Designing a minibinder against a bacterial BLUF domain

The surface we are looking at belongs to a bacterial BLUF domain-containing protein. The binder covers several strands, their neighboring loops and parts of nearby helices, where hydrophobic side chains sit alongside polar groups and exposed backbone.

Here is the target: MRRIVYISTASGLAADEVARVVESAQRNNPERQITGFLLYNGRNFMQLIEGPKANLMSLMGTLARDPRHSGMLTLIDEPIDARSCPAWSMHHMRFPTNLVERRAAIDAELPLPISPQARQLVENFATLN

And here is our starting binder, 84 residues long: SKSEEERELERAKEKYKIRDKESARDAKDDIGLLQRIIAAIREEAKEKGGEEAERDLAWAEKLEKIVAEAKFYLAKFEEFLRRQ

Backbone model:
Amino acid sequence: MRRIVYISTASGLAADEVARVVESAQRNNPERQITGFLLYNGRNFMQLIEGPKANLMSLMGTLARDPRHSGMLTLIDEPIDARSCPAWSMHHMRFPTNLVERRAAIDAELPLPISPQARQLVENFATLN
Amino acid sequence: SKSEEERELERAKEKYKIRDKESARDAKDDIGLLQRIIAAIREEAKEKGGEEAERDLAWAEKLEKIVAEAKFYLAKFEEFLRRQ
Repeated sequence: MRRIVYISTASGLAADEVARVVESAQRNNPERQITGFLLYNGRNFMQLIEGPKANLMSLMGTLARDPRHSGMLTLIDEPIDARSCPAWSMHHMRFPTNLVERRAAIDAELPLPISPQARQLVENFATLN
Repeated sequence: SKSEEERELERAKEKYKIRDKESARDAKDDIGLLQRIIAAIREEAKEKGGEEAERDLAWAEKLEKIVAEAKFYLAKFEEFLRRQ
């Protein structure tokens, strides 16, 4: 089983466009045994996905060919013994616009078993503009 | 067989999704964001000290290697554009 974290650029997506991305993942991920979450800050995506290696590699190929985003950087690609977020087919992790509250909100929402490296990526992505 | 330049351009496209001026600009944005995340990780490490700071600085170094590779392929693509 593997974990992948990546960032990409998809400038200026409307809320309903982001919702459609999330809904598609929620429909498709269970049959691929993929779980994860994503963040969108109005310009960049950051996504964490976990699942069987073959299924993740296939999904990464599809994402690399998807015209809705570009500039893809994989930050984590590692084997794991257990999932961080087994209940989430795809969770859209939202954060408040108030910067003072944002770090606490993200910290409260992140799964406790997530690695320190992945936690640092997510927390810093959420608090940088 | 393909030239080294053709292989570099294919890698930029396949791995980094760099294939035109717009996607190259987006790749610069991703790199810039990652550089800011690395800087934040290093700043946090100063506050921690000890083994935790050493782990964080090693992590920042791994992320810098990702930045360096992405910049290499972006530069190869931009050089190709200038010669067109």

Every structure you will meet is a prediction, and every verdict on binding is computed from those structures rather than measured. Mutations are always in the binder. Its second helix runs across the target's strands toward the C-terminal helix, while its first and third helices touch down on either side.

We begin with D29F and R36K, both in helix 2, and against the starting design the computed effect on binding is flat. D29 forms a salt bridge with target R43 and a hydrogen bond with target N44, whereas phenylalanine only grazes the target's T9 and R43. K36 loses most of arginine's packing against target L128. These contacts seem dispensable, but we gain nothing and keep the original.

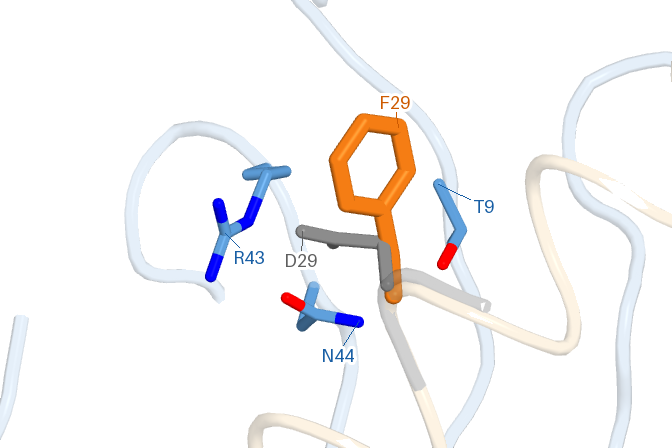
D29F beside target T9, R43 and N44, with the old side chain in gray, the new one in orange and the target's residues in blue. The close-ups each come from a single predicted structure, whose polar contacts are dashed; the description keeps to bonds found in a majority of the models.

The binder with K17P and I37K is predicted to fall far short of the starting design. K17, in the loop after helix 1, hydrogen-bonds to the backbone of target A64, D66 and H69, and I37 lies against target N124, F125 and L128. The mutant cannot be placed on the target with confidence. Proline may distort the loop, or lysine may bury a charge, but we cannot separate the two.

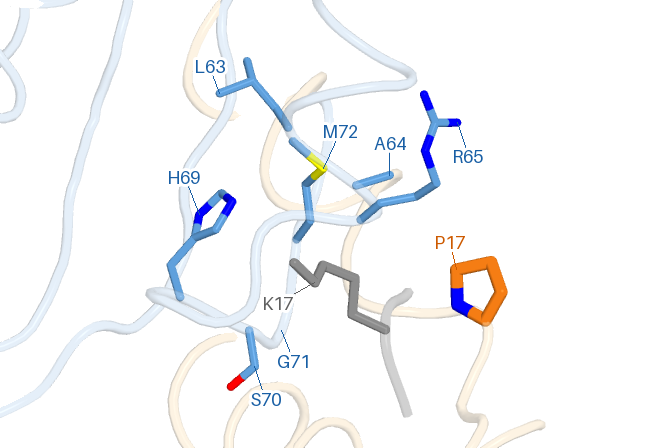
K17P, laid onto the earlier design's pose, near target A64, H69, S70 and M72.

Now take E22R with W59F; the modelled binder engages the target more readily. In helix 2, R22 reaches the backbone of target P67 with a hydrogen bond, where glutamate had no lasting contact. In helix 3, F59 keeps tryptophan's partners, the target's I76, Q117 and L121. The new bond or the smaller ring could be responsible, and we carry both mutations forward as the best design so far.

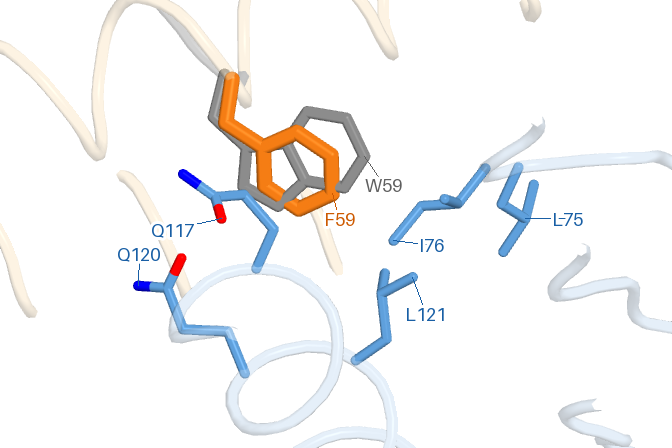
W59F among target I76, Q117, Q120 and L121.

The predicted outcome of E4R is no real change in binding. This helix 1 position makes no consistent contact with the target under either charge, so we leave E4 alone.

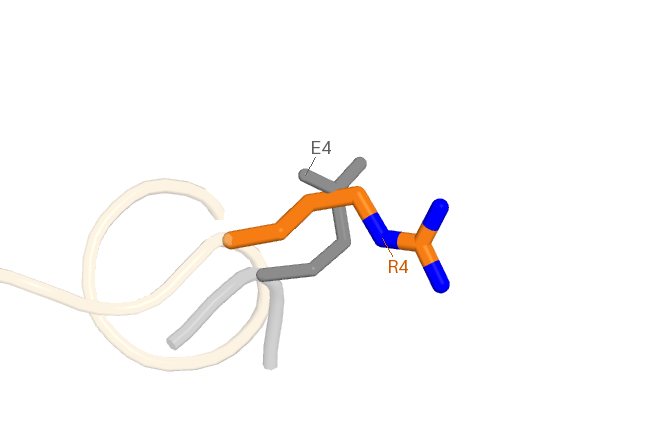
E4R, with no target residue close enough to draw.

Adding R55K and F59L, both in helix 3, should make binding much weaker. Lysine gives up arginine's contact with target P116, and leucine retains target Q117 but loses I76 and L121. Binder I41 also comes away from target Q120. Thinner packing at this end is a plausible cause, though neither mutation can be singled out.

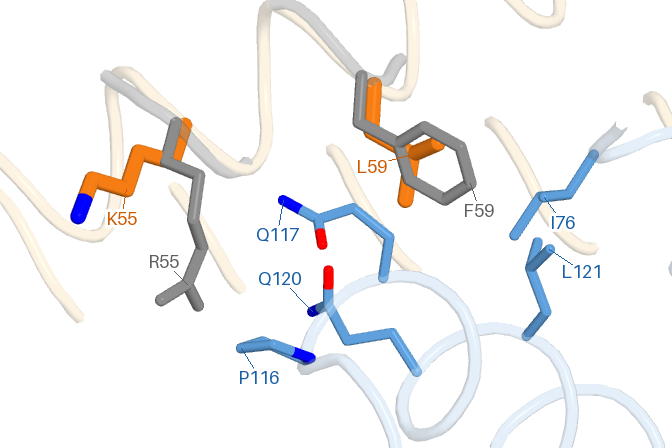
F59L and R55K near target I76, P116, Q117 and L121.

With K17R and L34F present, predicted binding is greatly diminished. Lysine, in the best design so far, rests on target A64 and M72; arginine hydrogen-bonds to the backbone of target A64, D66 and H69. In helix 2, residue 34 moves from target L75 to I7 and L73. Meanwhile, binder D26 and D29 lose hydrogen bonds to target T9, suggesting that the added bulk unsettles the helix.

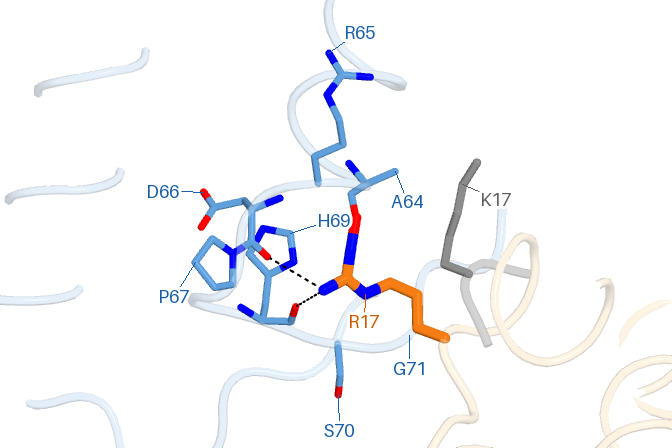
K17R beside target A64, D66, H69 and S70.

F59Y on its own, computed against the best design so far, is negative for binding. The added hydroxyl comes with a hydrogen bond to the backbone of target L75, but the ring loses target I76 while keeping Q117 and L121. A polar group must shed water to enter an interface, and here the new bond probably does not repay that cost.

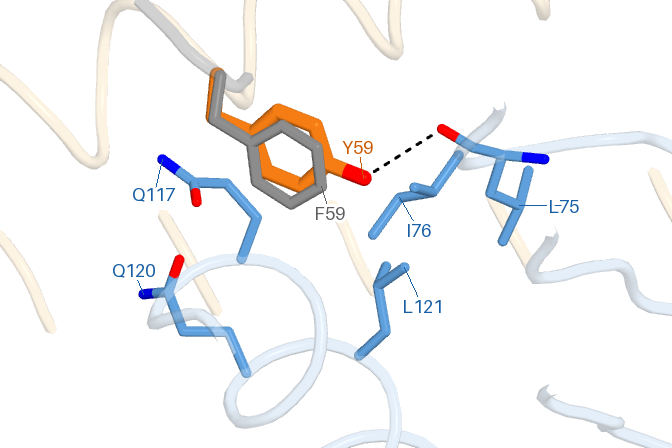
F59Y near target L75, I76, Q117 and L121.

The binder with K17E and I66Y is expected to underperform the best design so far. Glutamate keeps target A64 but loses M72. In helix 3, tyrosine leaves isoleucine's partner, target L75, to lie on L73 and hydrogen-bond to the backbone of T74. Binder Y16 loses its own hold on target L73, so the two tyrosines may be competing for space.

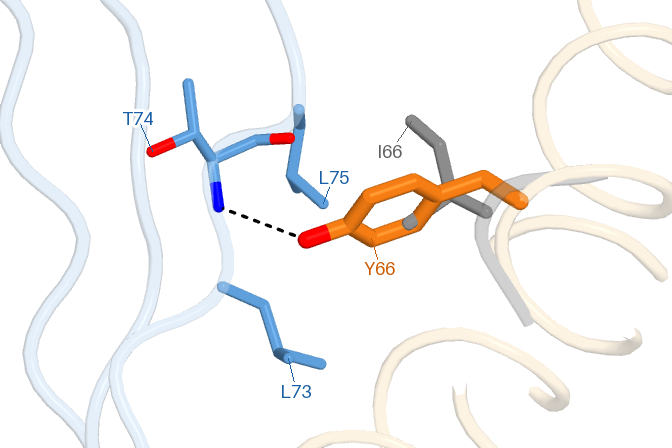
I66Y beside target L73, T74 and L75.

Put in R36S, and the modelled binder takes to the target as before. Arginine lies against target L128 and hydrogen-bonds to its backbone, while serine scarcely reaches it. That contact apparently contributes little, and we stay with R36.

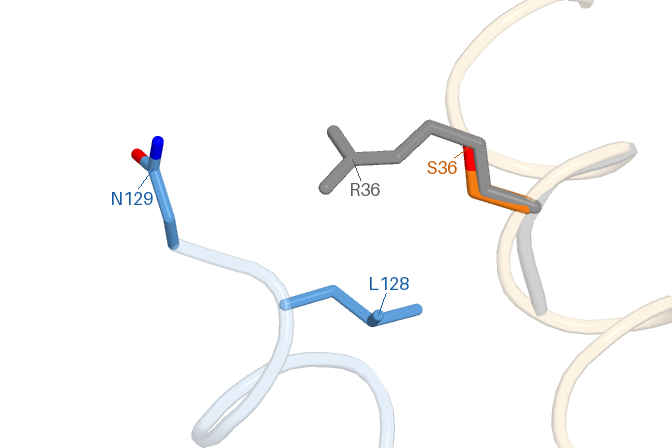
R36S near target L128 and N129.

The computed outcome of I41N with F59L is a large loss of binding. In helix 2, asparagine trades isoleucine's packing on target Q120 for a hydrogen bond to N124, which binder I37 stops touching. L59 contacts the target's Q117, Q120 and L121 but misses I76. Together, the mutations remove hydrophobic surface facing the target's C-terminal helix, which may explain the drop.

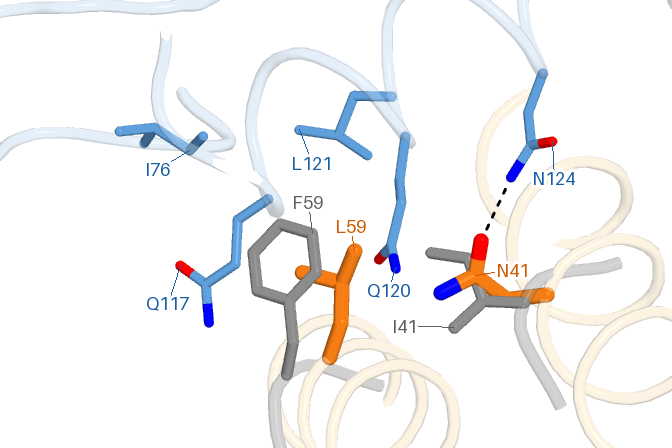
F59L and I41N among target I76, Q120, L121 and N124.

Swapping in I66L should leave binding no different. Leucine keeps target L75 and adds L73, while binder D26 loses a hydrogen bond to target S70. Either aliphatic side chain seems to fit, and we keep isoleucine.

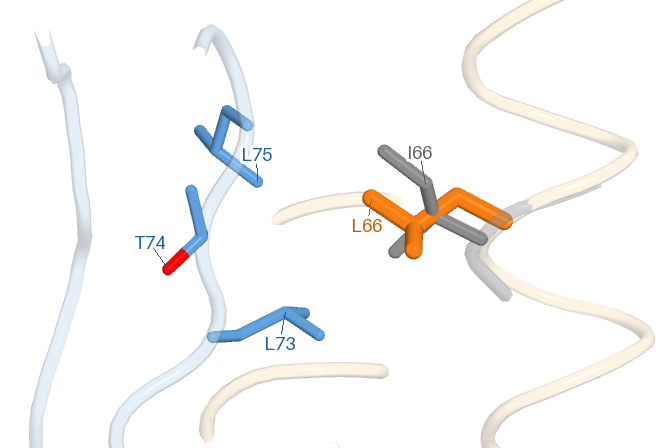
I66L beside target L73 and L75.

In the presence of D30S, predicted binding is enhanced. Aspartate sits in helix 2 against the target's I7, S8, G71 and L73, hydrogen-bonding to T9 and N44. Serine keeps target T9 and L73 and hydrogen-bonds to the backbone of G71. Binder L34 and L63 also gain contact with target L73 and L75, respectively. A small, neutral side chain probably costs less to bury and lets the helices settle. S30 joins the best design so far.

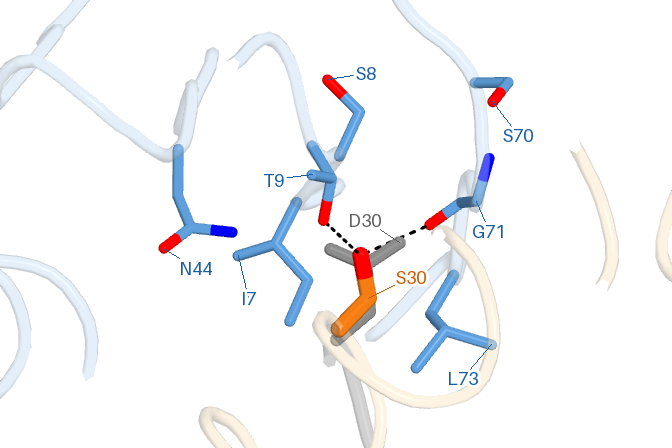
D30S among target I7, T9, N44, G71 and L73.

We revisit E4R in this new background, and the computed comparison is flat. Neither side chain engages the target in any regular way, so E4 stays.

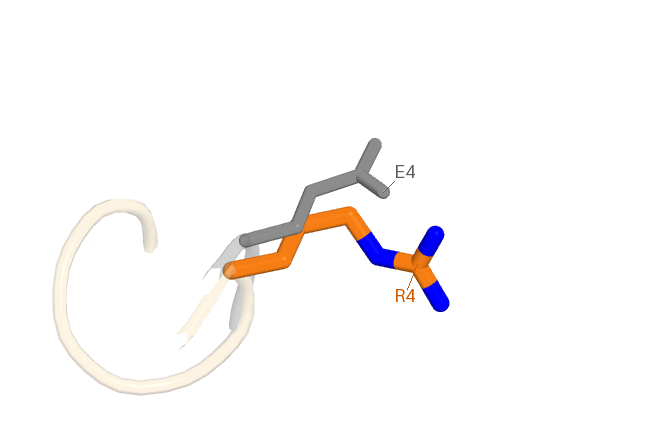
E4R, with no target residue within drawing range.

The binder with K17A and D56L is predicted to outbind the best design so far. Lysine is by now touching only target A64, whereas alanine nestles against A64, S70 and M72. Binder Y16 gains backbone-to-backbone hydrogen bonds with target G71 and M72, and binder R19 bonds to the backbone of target A64. In helix 3, leucine gives up aspartate's hydrogen bond to target Q120 and only brushes it. A closer approach by the loop is an attractive explanation, but the mutations come as a pair, and we carry both forward.

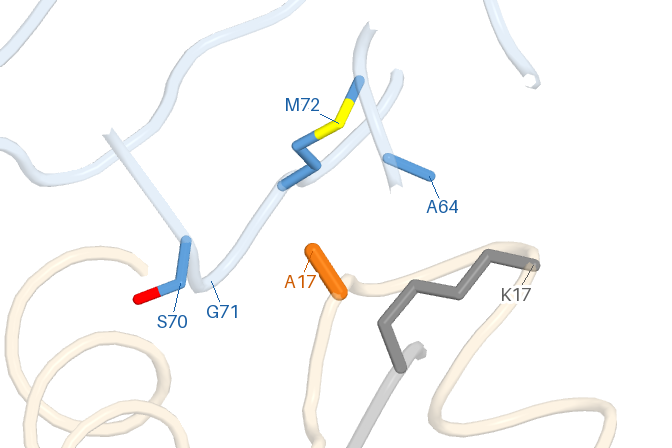
K17A against target A64, S70, G71 and M72.

Try L56I, and the modelled binder holds the target as before. Both side chains merely skim target Q120, so their shape probably matters little. A new hydrogen bond from binder E44 to target N124 brings no clear advantage, and we keep L56.

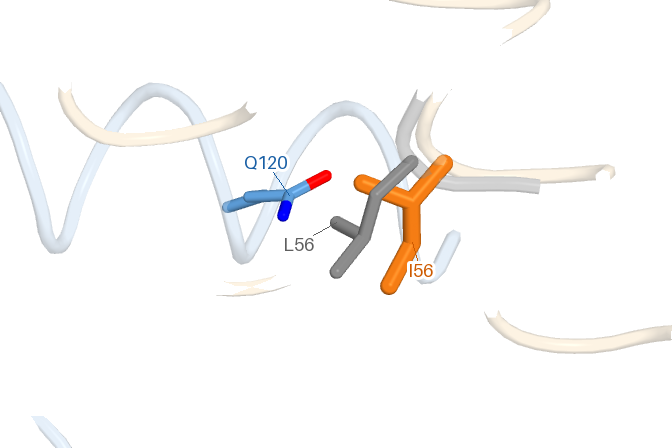
L56I near target Q120.

The predicted outcome of S30Y is a steep loss of binding. Tyrosine presses against the target's I7, G71, M72 and L73 but forfeits serine's hydrogen bonds to T9 and G71. Binder Y16 loses its backbone bond to target G71, and binder A17 leaves target A64 and M72. The ring seems too large for the space, pushing the neighboring loop away.

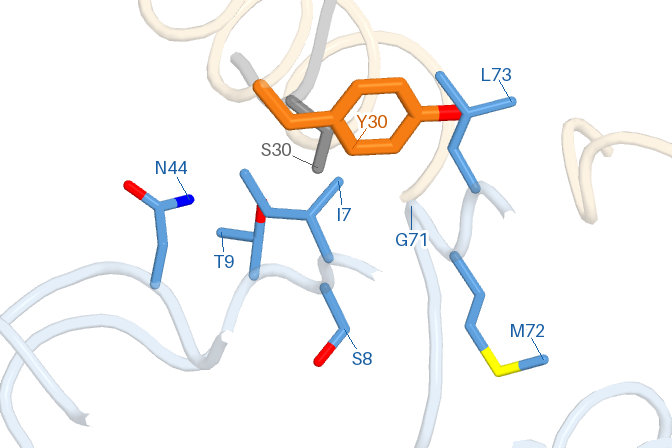
S30Y among target I7, T9, G71, M72 and L73.

Combining Y16T with S30Y should make binding far weaker than in the best design so far. Threonine, at the end of helix 1, loses both the packing on target L73 and the backbone pairing. Y30 hydrogen-bonds to the backbone of target G71 but still lacks T9, and binder A17 loses its contacts. Shrinking residue 16 offers no rescue, and since S30Y is so costly alone, we cannot judge Y16T separately.

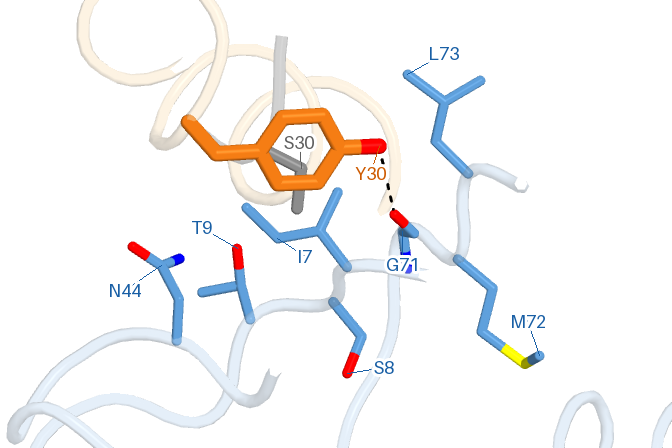
S30Y beside target I7, S8, G71 and L73.

With R22E and F59L together, predicted binding is essentially unaffected. R22 has only a glancing contact with target P67, and glutamate has no stable one. L59 touches target Q117 and Q120 but loses I76 and L121, and the contacts do not explain why that is tolerated. The earlier losses with F59L may therefore reflect its partner mutations or the older background. We keep R22 and F59.

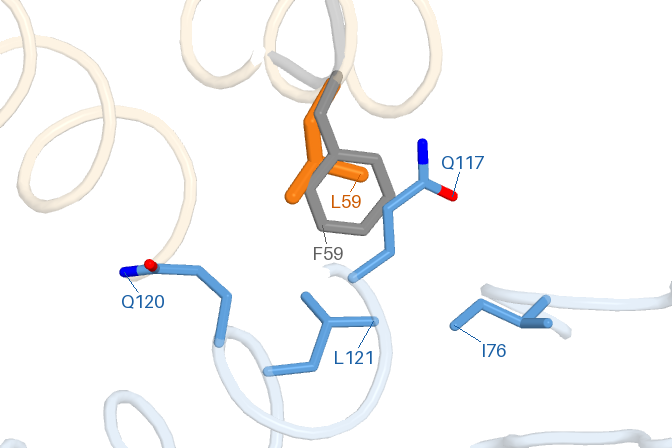
F59L near target I76, Q117, Q120 and L121.

Our best design overall carries K17A, E22R, D30S, D56L and W59F. Its predicted binding is far better than at the start, and its modelled interface is confident.

Here is its sequence: SKSEEERELERAKEKYAIRDKRSARDAKDSIGLLQRIIAAIREEAKEKGGEEAERLLAFAEKLEKIVAEAKFYLAKFEEFLRRQ

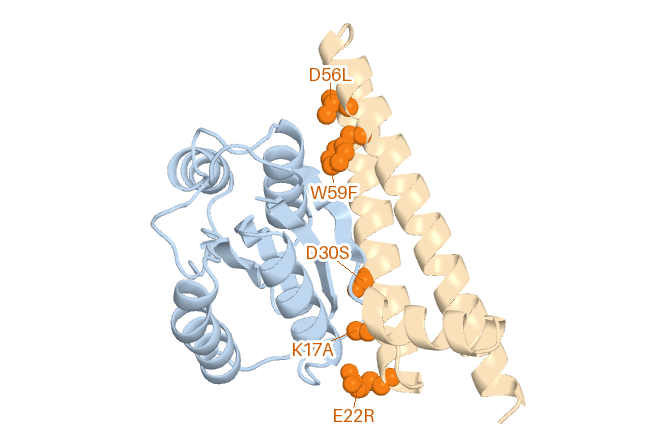
The whole final complex, with the target in pale blue, the binder in pale orange and the side chains that differ from the start as orange spheres.

So what does this target want? The predictions favor a small, neutral hydrogen-bonding residue at binder position 30, facing target T9 and G71, with binder D26 also holding T9. They favor a close-fitting loop, with binder Y16 paired to the backbone of target G71 and M72 and a small residue at 17, although alanine was only tested alongside D56L.

The rest of the modelled interface is largely hydrophobic. Binder L33, L34, I37 and I41 run from the target's strands to its C-terminal helix, and either isoleucine or leucine at binder position 66 covers target L75. At binder position 59, the predictions favor phenylalanine over tyrosine, with leucine tolerated in one setting. Binder positions 4, 29 and 36 look forgiving.

The clearest things to avoid, by these predictions, are a bulky ring at binder position 30 and a hydroxyl on the ring at 59. Paired mutations also counsel caution with proline, arginine or glutamate at 17, aromatics at 34 and 66, and polar residues at 37 and 41. Throughout, a snug fit seems to count for more than an extra hydrogen bond.